# Redesigning a minibinder for a Vagococcus lutrae DUF536 domain-containing protein

Target sequence: MEGMTFRQVSDKADIARTTVYTRLKNIEVLNNELYNSYVFMDNNGTRRIRNEKVDEVIEIISSDNFPNNIELSQTVQTEDLIGTDIEAIKTLTEQLEYERDRYEKLFERYTELVDQVQSNSDRLLQITENQQVIMREHKLLDNSDKVHQQEIKEKPKEVIPDEQIKKTSWISKLFGK

Starting binder, 66 residues: SIKEQLKSMRESLYARIMKILKEIGDKELTRQLRKLTDKAYEQGSLRILQKIYLLAKRILERERAQ

The binder has three helices. Helix 1 lies against a largely hydrophobic patch around target Leu30, Leu34 and Ile60. Helices 2 and 3 follow the target helix bearing Ile89, Leu92 and Leu96, flanked by acidic Asp80, Asp85 and Glu99. Helix 3 also meets the target loop around Pro67.

All structures and binding outcomes here are computed, not measured. Each round mutates the parent, the best design so far. Residues belong to the binder unless assigned to the target.

## Round 1

What does Leu13Trp/Arg47His/Lys51His/Leu55Lys do?

Result: Predicted binding is far weaker, so the parent stays. In the parent, Arg47 and Lys51 form salt bridges and Leu55 rests against target Ala88. Mostly uncharged histidines and a lysine at a hydrophobic contact may suit these sites poorly, but the variant cannot be placed reliably enough to tell.

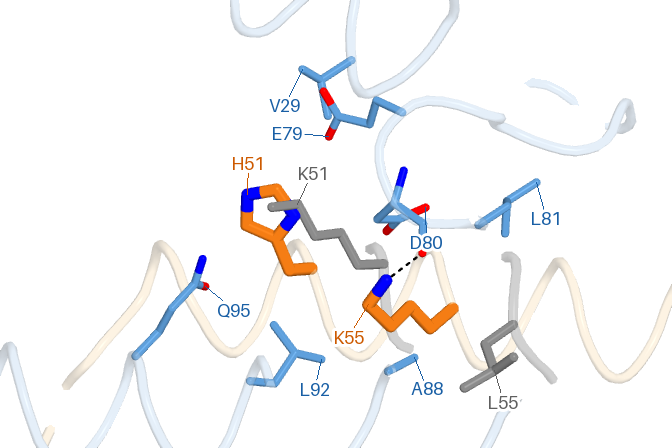
Lys51His/Leu55Lys near target Asp80, Ala88 and Leu92, with old side chains gray, new ones orange and target residues blue. These views use one predicted model apiece and draw its polar contacts as dashes; the text goes by what most predictions agree on, which may be fewer bonds.

## Round 2

How does Leu46Val/Arg47Asn/Arg58Asn fare?

Result: It is predicted to be neutral and is not kept. Val46 retains target Pro67 but loses Leu30, Asn47 hydrogen-bonds to target Glu99, and Asn58 gives up the salt bridge to target Asp85. Neither arginine appears essential.

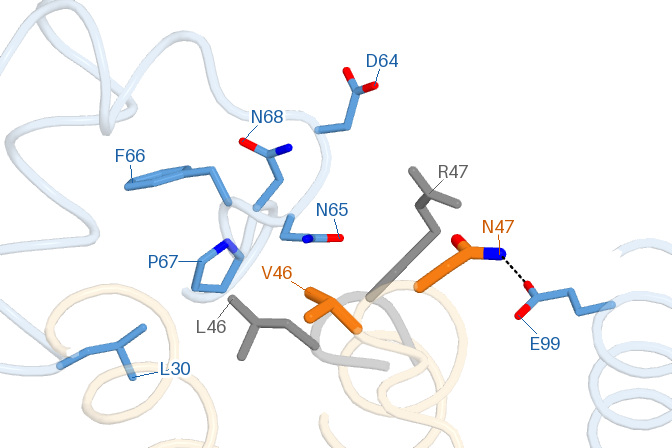
Arg47Asn/Leu46Val near target Leu30, Pro67 and Glu99.

## Round 3

Does Leu13Asp/Gln50Trp help or hurt?

Result: It scores about level with the parent, which stays. In a shifted pose, Asp13 leaves target Leu30, while Trp50 gains packing and hydrogen bonds among target Asn69, Leu72 and Ser73. Gain and loss may cancel.

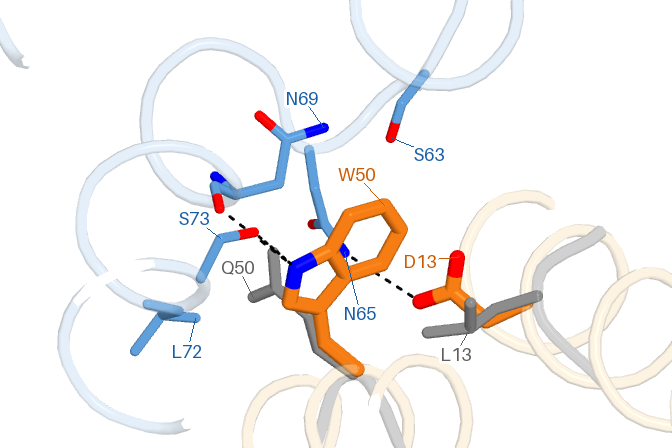
Gln50Trp/Leu13Asp near target Asn65, Asn69 and Leu72, with the parent overlaid on the new pose.

## Round 4

What follows from Ile2Ala/Lys3Arg?

Result: The pair is predicted to be beneficial and is carried forward. Ala2 still meets target Glu59 and Ile60, so isoleucine's bulk seems unnecessary, and position 3 has no lasting contact either way. The benefit may be indirect, as Leu6 and Leu46 now reach target Phe66.

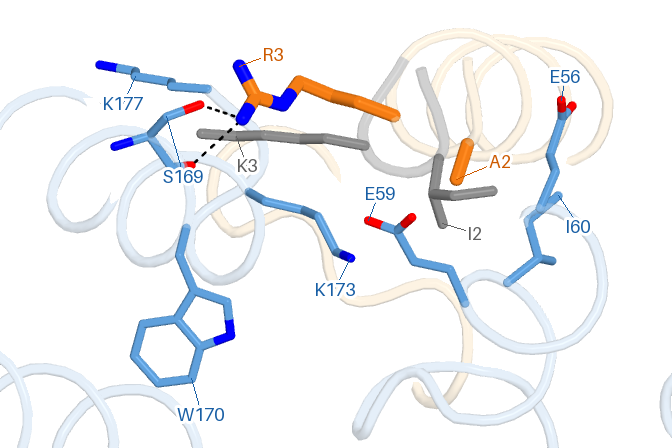
Ile2Ala/Lys3Arg near target Glu56, Glu59 and Ile60.

## Round 5

How does Arg47Ile/Lys51Trp/Lys57Trp/Arg62Met compare with the parent?

Result: It scores far below and is dropped. The mutations remove the salt-bridge partners of target Glu99, Asp80 and Asp85 together. Losing so much positive charge while adding bulk may be responsible, though no dependable pose emerges.

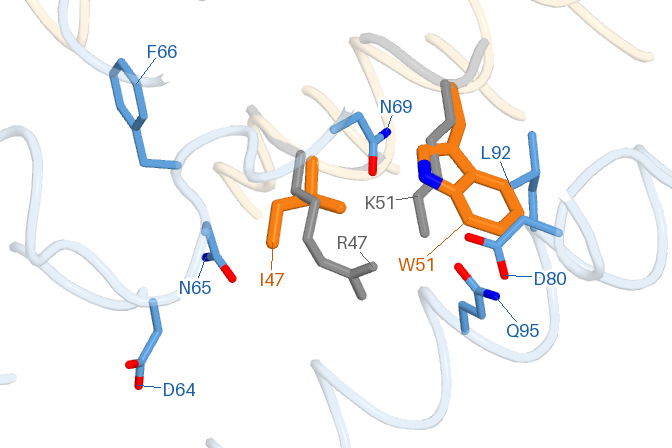
Arg47Ile/Lys51Trp overlaid on the parent's pose, near target Asn65, Asp80 and Leu92.

## Round 6

What is the effect of Arg3Pro/Gln50Ala/Tyr53Leu?

Result: Predicted binding is stronger, making this the parent. Ala50 loses a hydrogen bond to target Asn26 but stays against Pro67, while Pro3 and Leu53 only graze the target. Smaller side chains may let helix 3 settle against the loop, where Leu54 gains target Ile70.

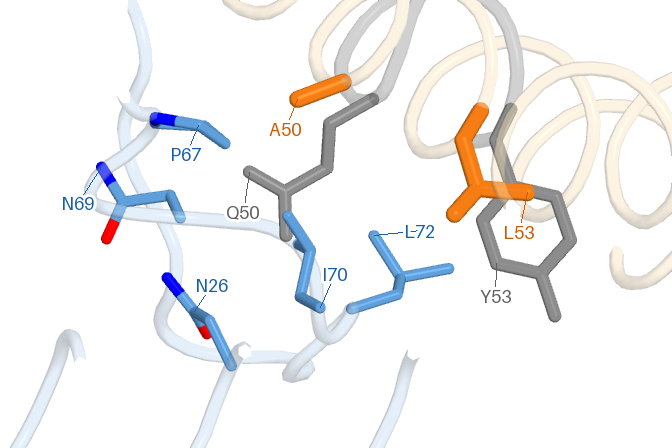
Gln50Ala/Tyr53Leu near target Asn26, Pro67 and Ile70.

## Round 7

Where does Arg16Trp/Leu54Asn/Arg62Lys lead?

Result: It is expected to hurt greatly and is discarded. Trp16 exchanges a hydrogen bond to the target Val29 backbone for contacts with target Leu30, Pro67 and Asn68. Polar Asn54 covers less of the loop, while Lys62 preserves its salt bridge. The pose shifts and helix 1 loses contacts near its start, perhaps to accommodate tryptophan.

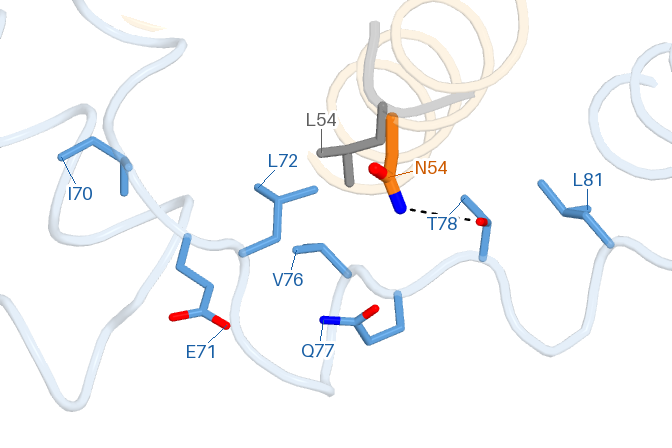
Leu54Asn near target Ile70, Leu72 and Thr78.

## Round 8

What happens with Lys39Arg/Gln43Ile/Leu46Lys?

Result: The set is predicted to be strongly deleterious, and the parent stays. Arg39 gains a salt bridge to target Glu97 but approaches the like-charged target Arg100. Ile43 loses the hydrogen bond to the target Leu96 backbone. The binder moves and Lys46 leaves target Pro67, suggesting that charge fits this nonpolar contact poorly.

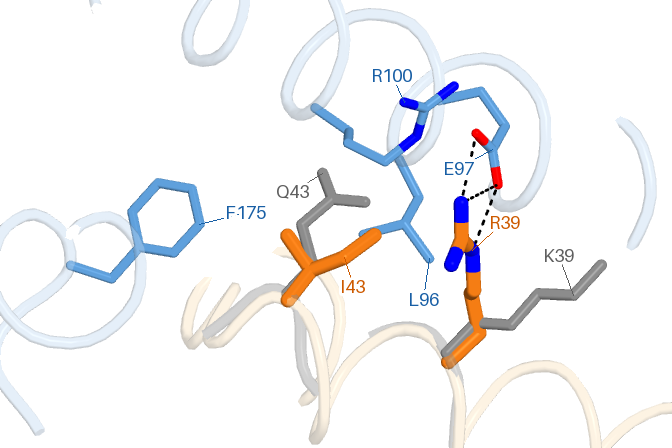
Gln43Ile/Lys39Arg near target Leu96, Glu97 and Arg100, with the parent overlaid on the new pose.

## Round 9

How does Gln5Ala/Leu13Thr/Arg16Gln/Gln32Met fare?

Result: It is expected to help and becomes the parent. Ala5 meets target Ile60 as well as Leu34, and Thr13 keeps target Leu30. Gln16 hydrogen-bonds to the target backbone at both Val29 and Leu30, while Met32 lies against target Ile86 and Ile89, which glutamine only brushed. Added packing and hydrogen bonding may both contribute.

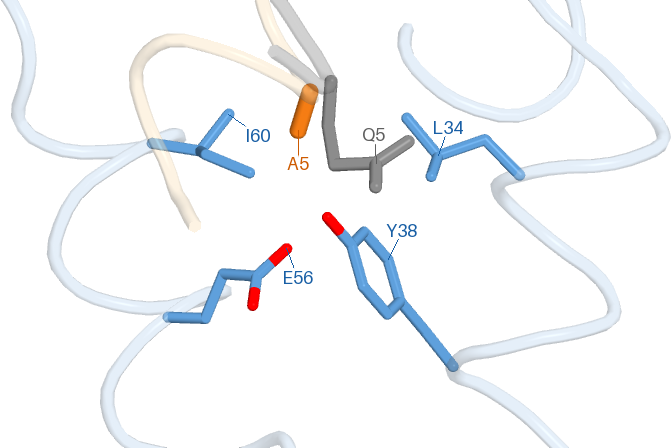
Gln5Ala near target Leu34 and Ile60.

## Round 10

Does Ser45Ile/Lys51Leu help or hurt?

Result: Predicted binding is about unchanged, and the parent stays. Ile45 trades a hydrogen bond for packing against target Leu96 and Glu99. Leu51 loses its polar bonds to target Asp80 and Gln95 but adds target Ile70. Nonpolar contact seems to compensate.

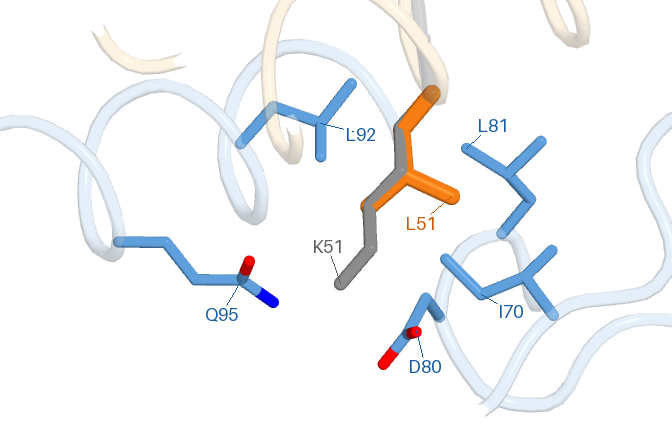
Lys51Leu near target Ile70, Asp80 and Leu92.

## Round 11

What does Leu46Ile/Leu54Phe/Glu61Arg/Arg62Leu do?

Result: It is predicted to be neutral and is not adopted. Ile46 retains target Leu30 and Pro67, Phe54 switches to target Glu71, and Arg61 finds no stable partner. Leu62 loses the salt bridge to target Asp85, which appears dispensable here.

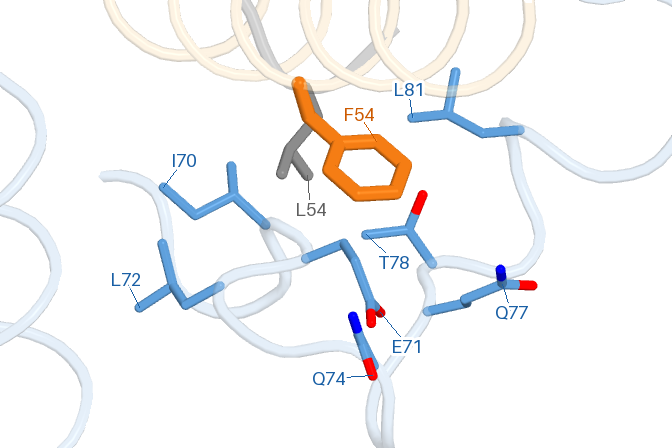
Leu54Phe near target Glu71, Leu72 and Leu81.

## Round 12

What follows from Ser12Glu/Ile48Asn/Leu54Met/Arg58Leu?

Result: The variant scores far below the parent and is dropped. Glu12 loses the hydrogen bond to the target Leu30 backbone, Asn48 leaves target Gln95 and Leu96, and Leu58 cannot pair with target Asp85. Met54 still meets the loop. In the shifted pose, Ala40 and Gln43 also release target Leu96, so uncovering that leucine may be costly.

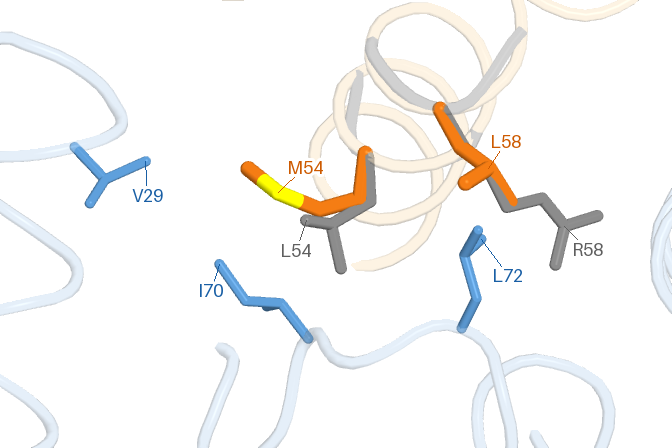
Leu54Met/Arg58Leu near target Ile70 and Leu72, with the parent overlaid on the new pose.

## Round 13

What is the effect of Thr13Leu/Gln16Asp/Arg47Val?

Result: Predicted binding is much weaker, so the parent stays. Leu13 keeps target Leu30, making the other mutations likelier causes. Asp16, shorter and unable to donate side-chain hydrogen bonds, loses the target backbone at Val29 and Leu30. Val47 offers target Glu99 no polar partner and hardly reaches the loop.

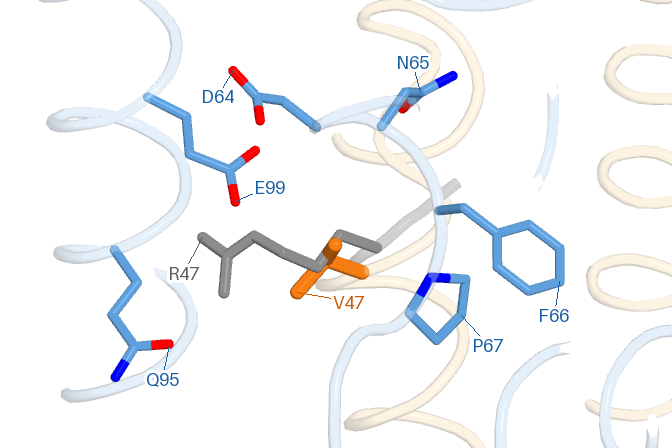
Arg47Val near target Asn65, Pro67 and Glu99.

## Round 14

How does Ala5His/Ile52Ser compare with the parent?

Result: It scores below and is set aside. His5 adds a hydrogen bond to target Glu56, but Met9 loses target Ile60. Position 52 only skims target Leu92 either way. The contacts do not settle the cause; histidine may crowd Met9, or serine may loosen the binder's own packing.

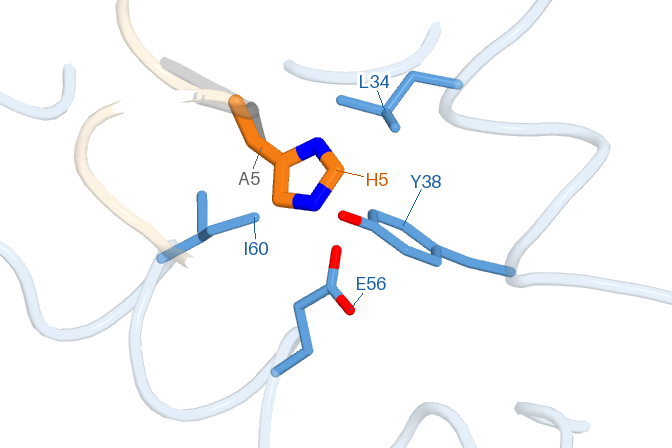
Ala5His near target Leu34, Glu56 and Ile60.

## Round 15

What happens with Leu36Tyr/Ser45Ala?

Result: The pair is predicted to be deleterious and is not kept. Tyr36 trades target Leu92 for Ile89 and Lys90, and Ala45 loses the hydrogen bond to target Glu99. The pose shifts and Met32 and Leu33 leave target Ile89, possibly because the ring displaces helix 2.

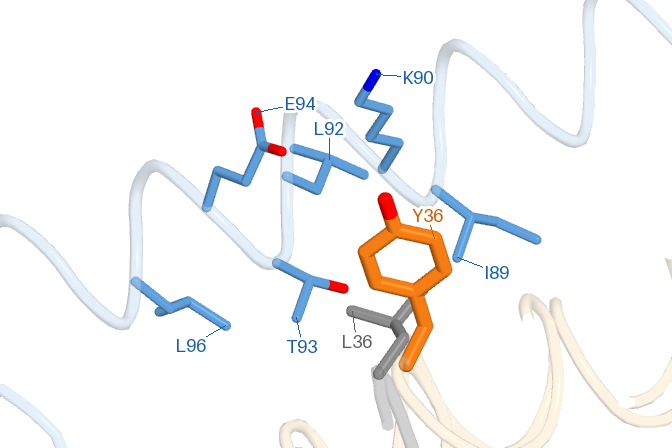
Leu36Tyr near target Ile89, Lys90, Leu92 and Thr93.

## Round 16

Where does Leu36Ile/Gln43Glu/Arg47Gln/Ile52Val lead?

Result: It scores about the same, and the parent stays. Ile36 keeps target Leu92 and Thr93, and Val52 remains peripheral. Gln47 exchanges its salt bridge for a hydrogen bond to the target Asn68 backbone, while Glu43 pairs with target Arg100. These trades may balance.

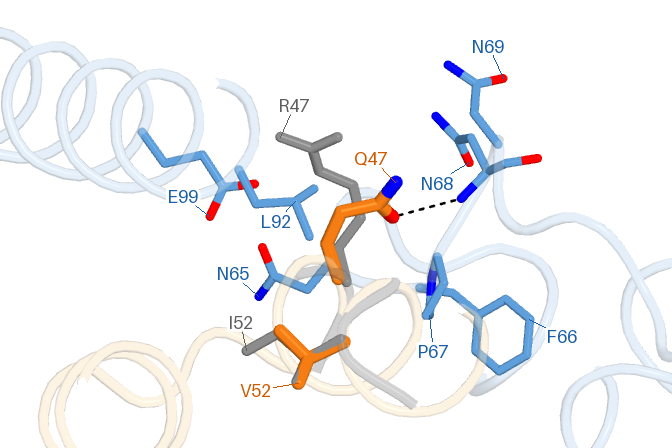
Arg47Gln/Ile52Val near target Pro67, Asn68 and Leu92.

## What this target wants

The best design comes from round 9 and carries the mutations of rounds 4, 6 and 9. Its predicted binding is far stronger than the starting binder's, with a confidently modelled interface.

Final sequence: SAPEALKSMRESTYAQIMKILKEIGDKELTRMLRKLTDKAYEQGSLRILAKILLLAKRILERERAQ

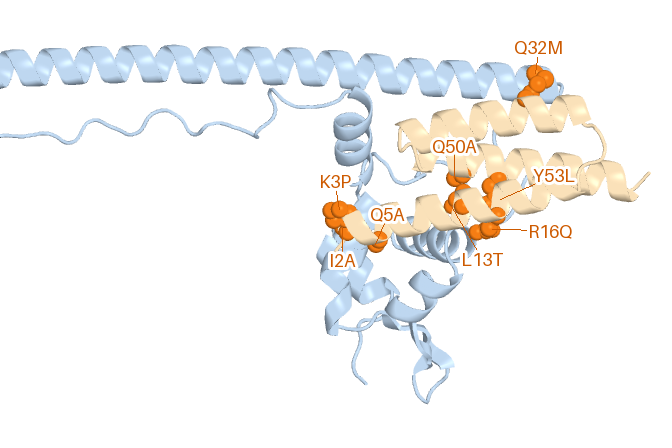
The final complex, with the target pale blue, the binder pale orange and side chains that differ from the start as orange spheres.

The predictions favor moderately sized hydrophobic side chains across the interface: Met9 against target Leu30, Leu34 and Ile60; Leu46 against target Pro67; and Met32, Leu33, Leu36, Ile48 and Leu55 along the target helix from Ile86 to Leu96. They also favor alanine at 2, 5 and 50, and hydrogen-bond donors at 12 and 16 facing the target backbone.

Position 47 tolerates arginine, asparagine or glutamine. Lys51, Arg58 and Arg62 complement the target's acidic residues, although each is replaced in some variant without predicted cost.

The predictions disfavor removing most of helix 3's positive charge at once. They also count against sets with tryptophan or aspartate at 16, tyrosine at 36, or polar replacements at 46, 48, 52, 54 and 55. Because every round combines mutations, these preferences for individual positions remain inferences.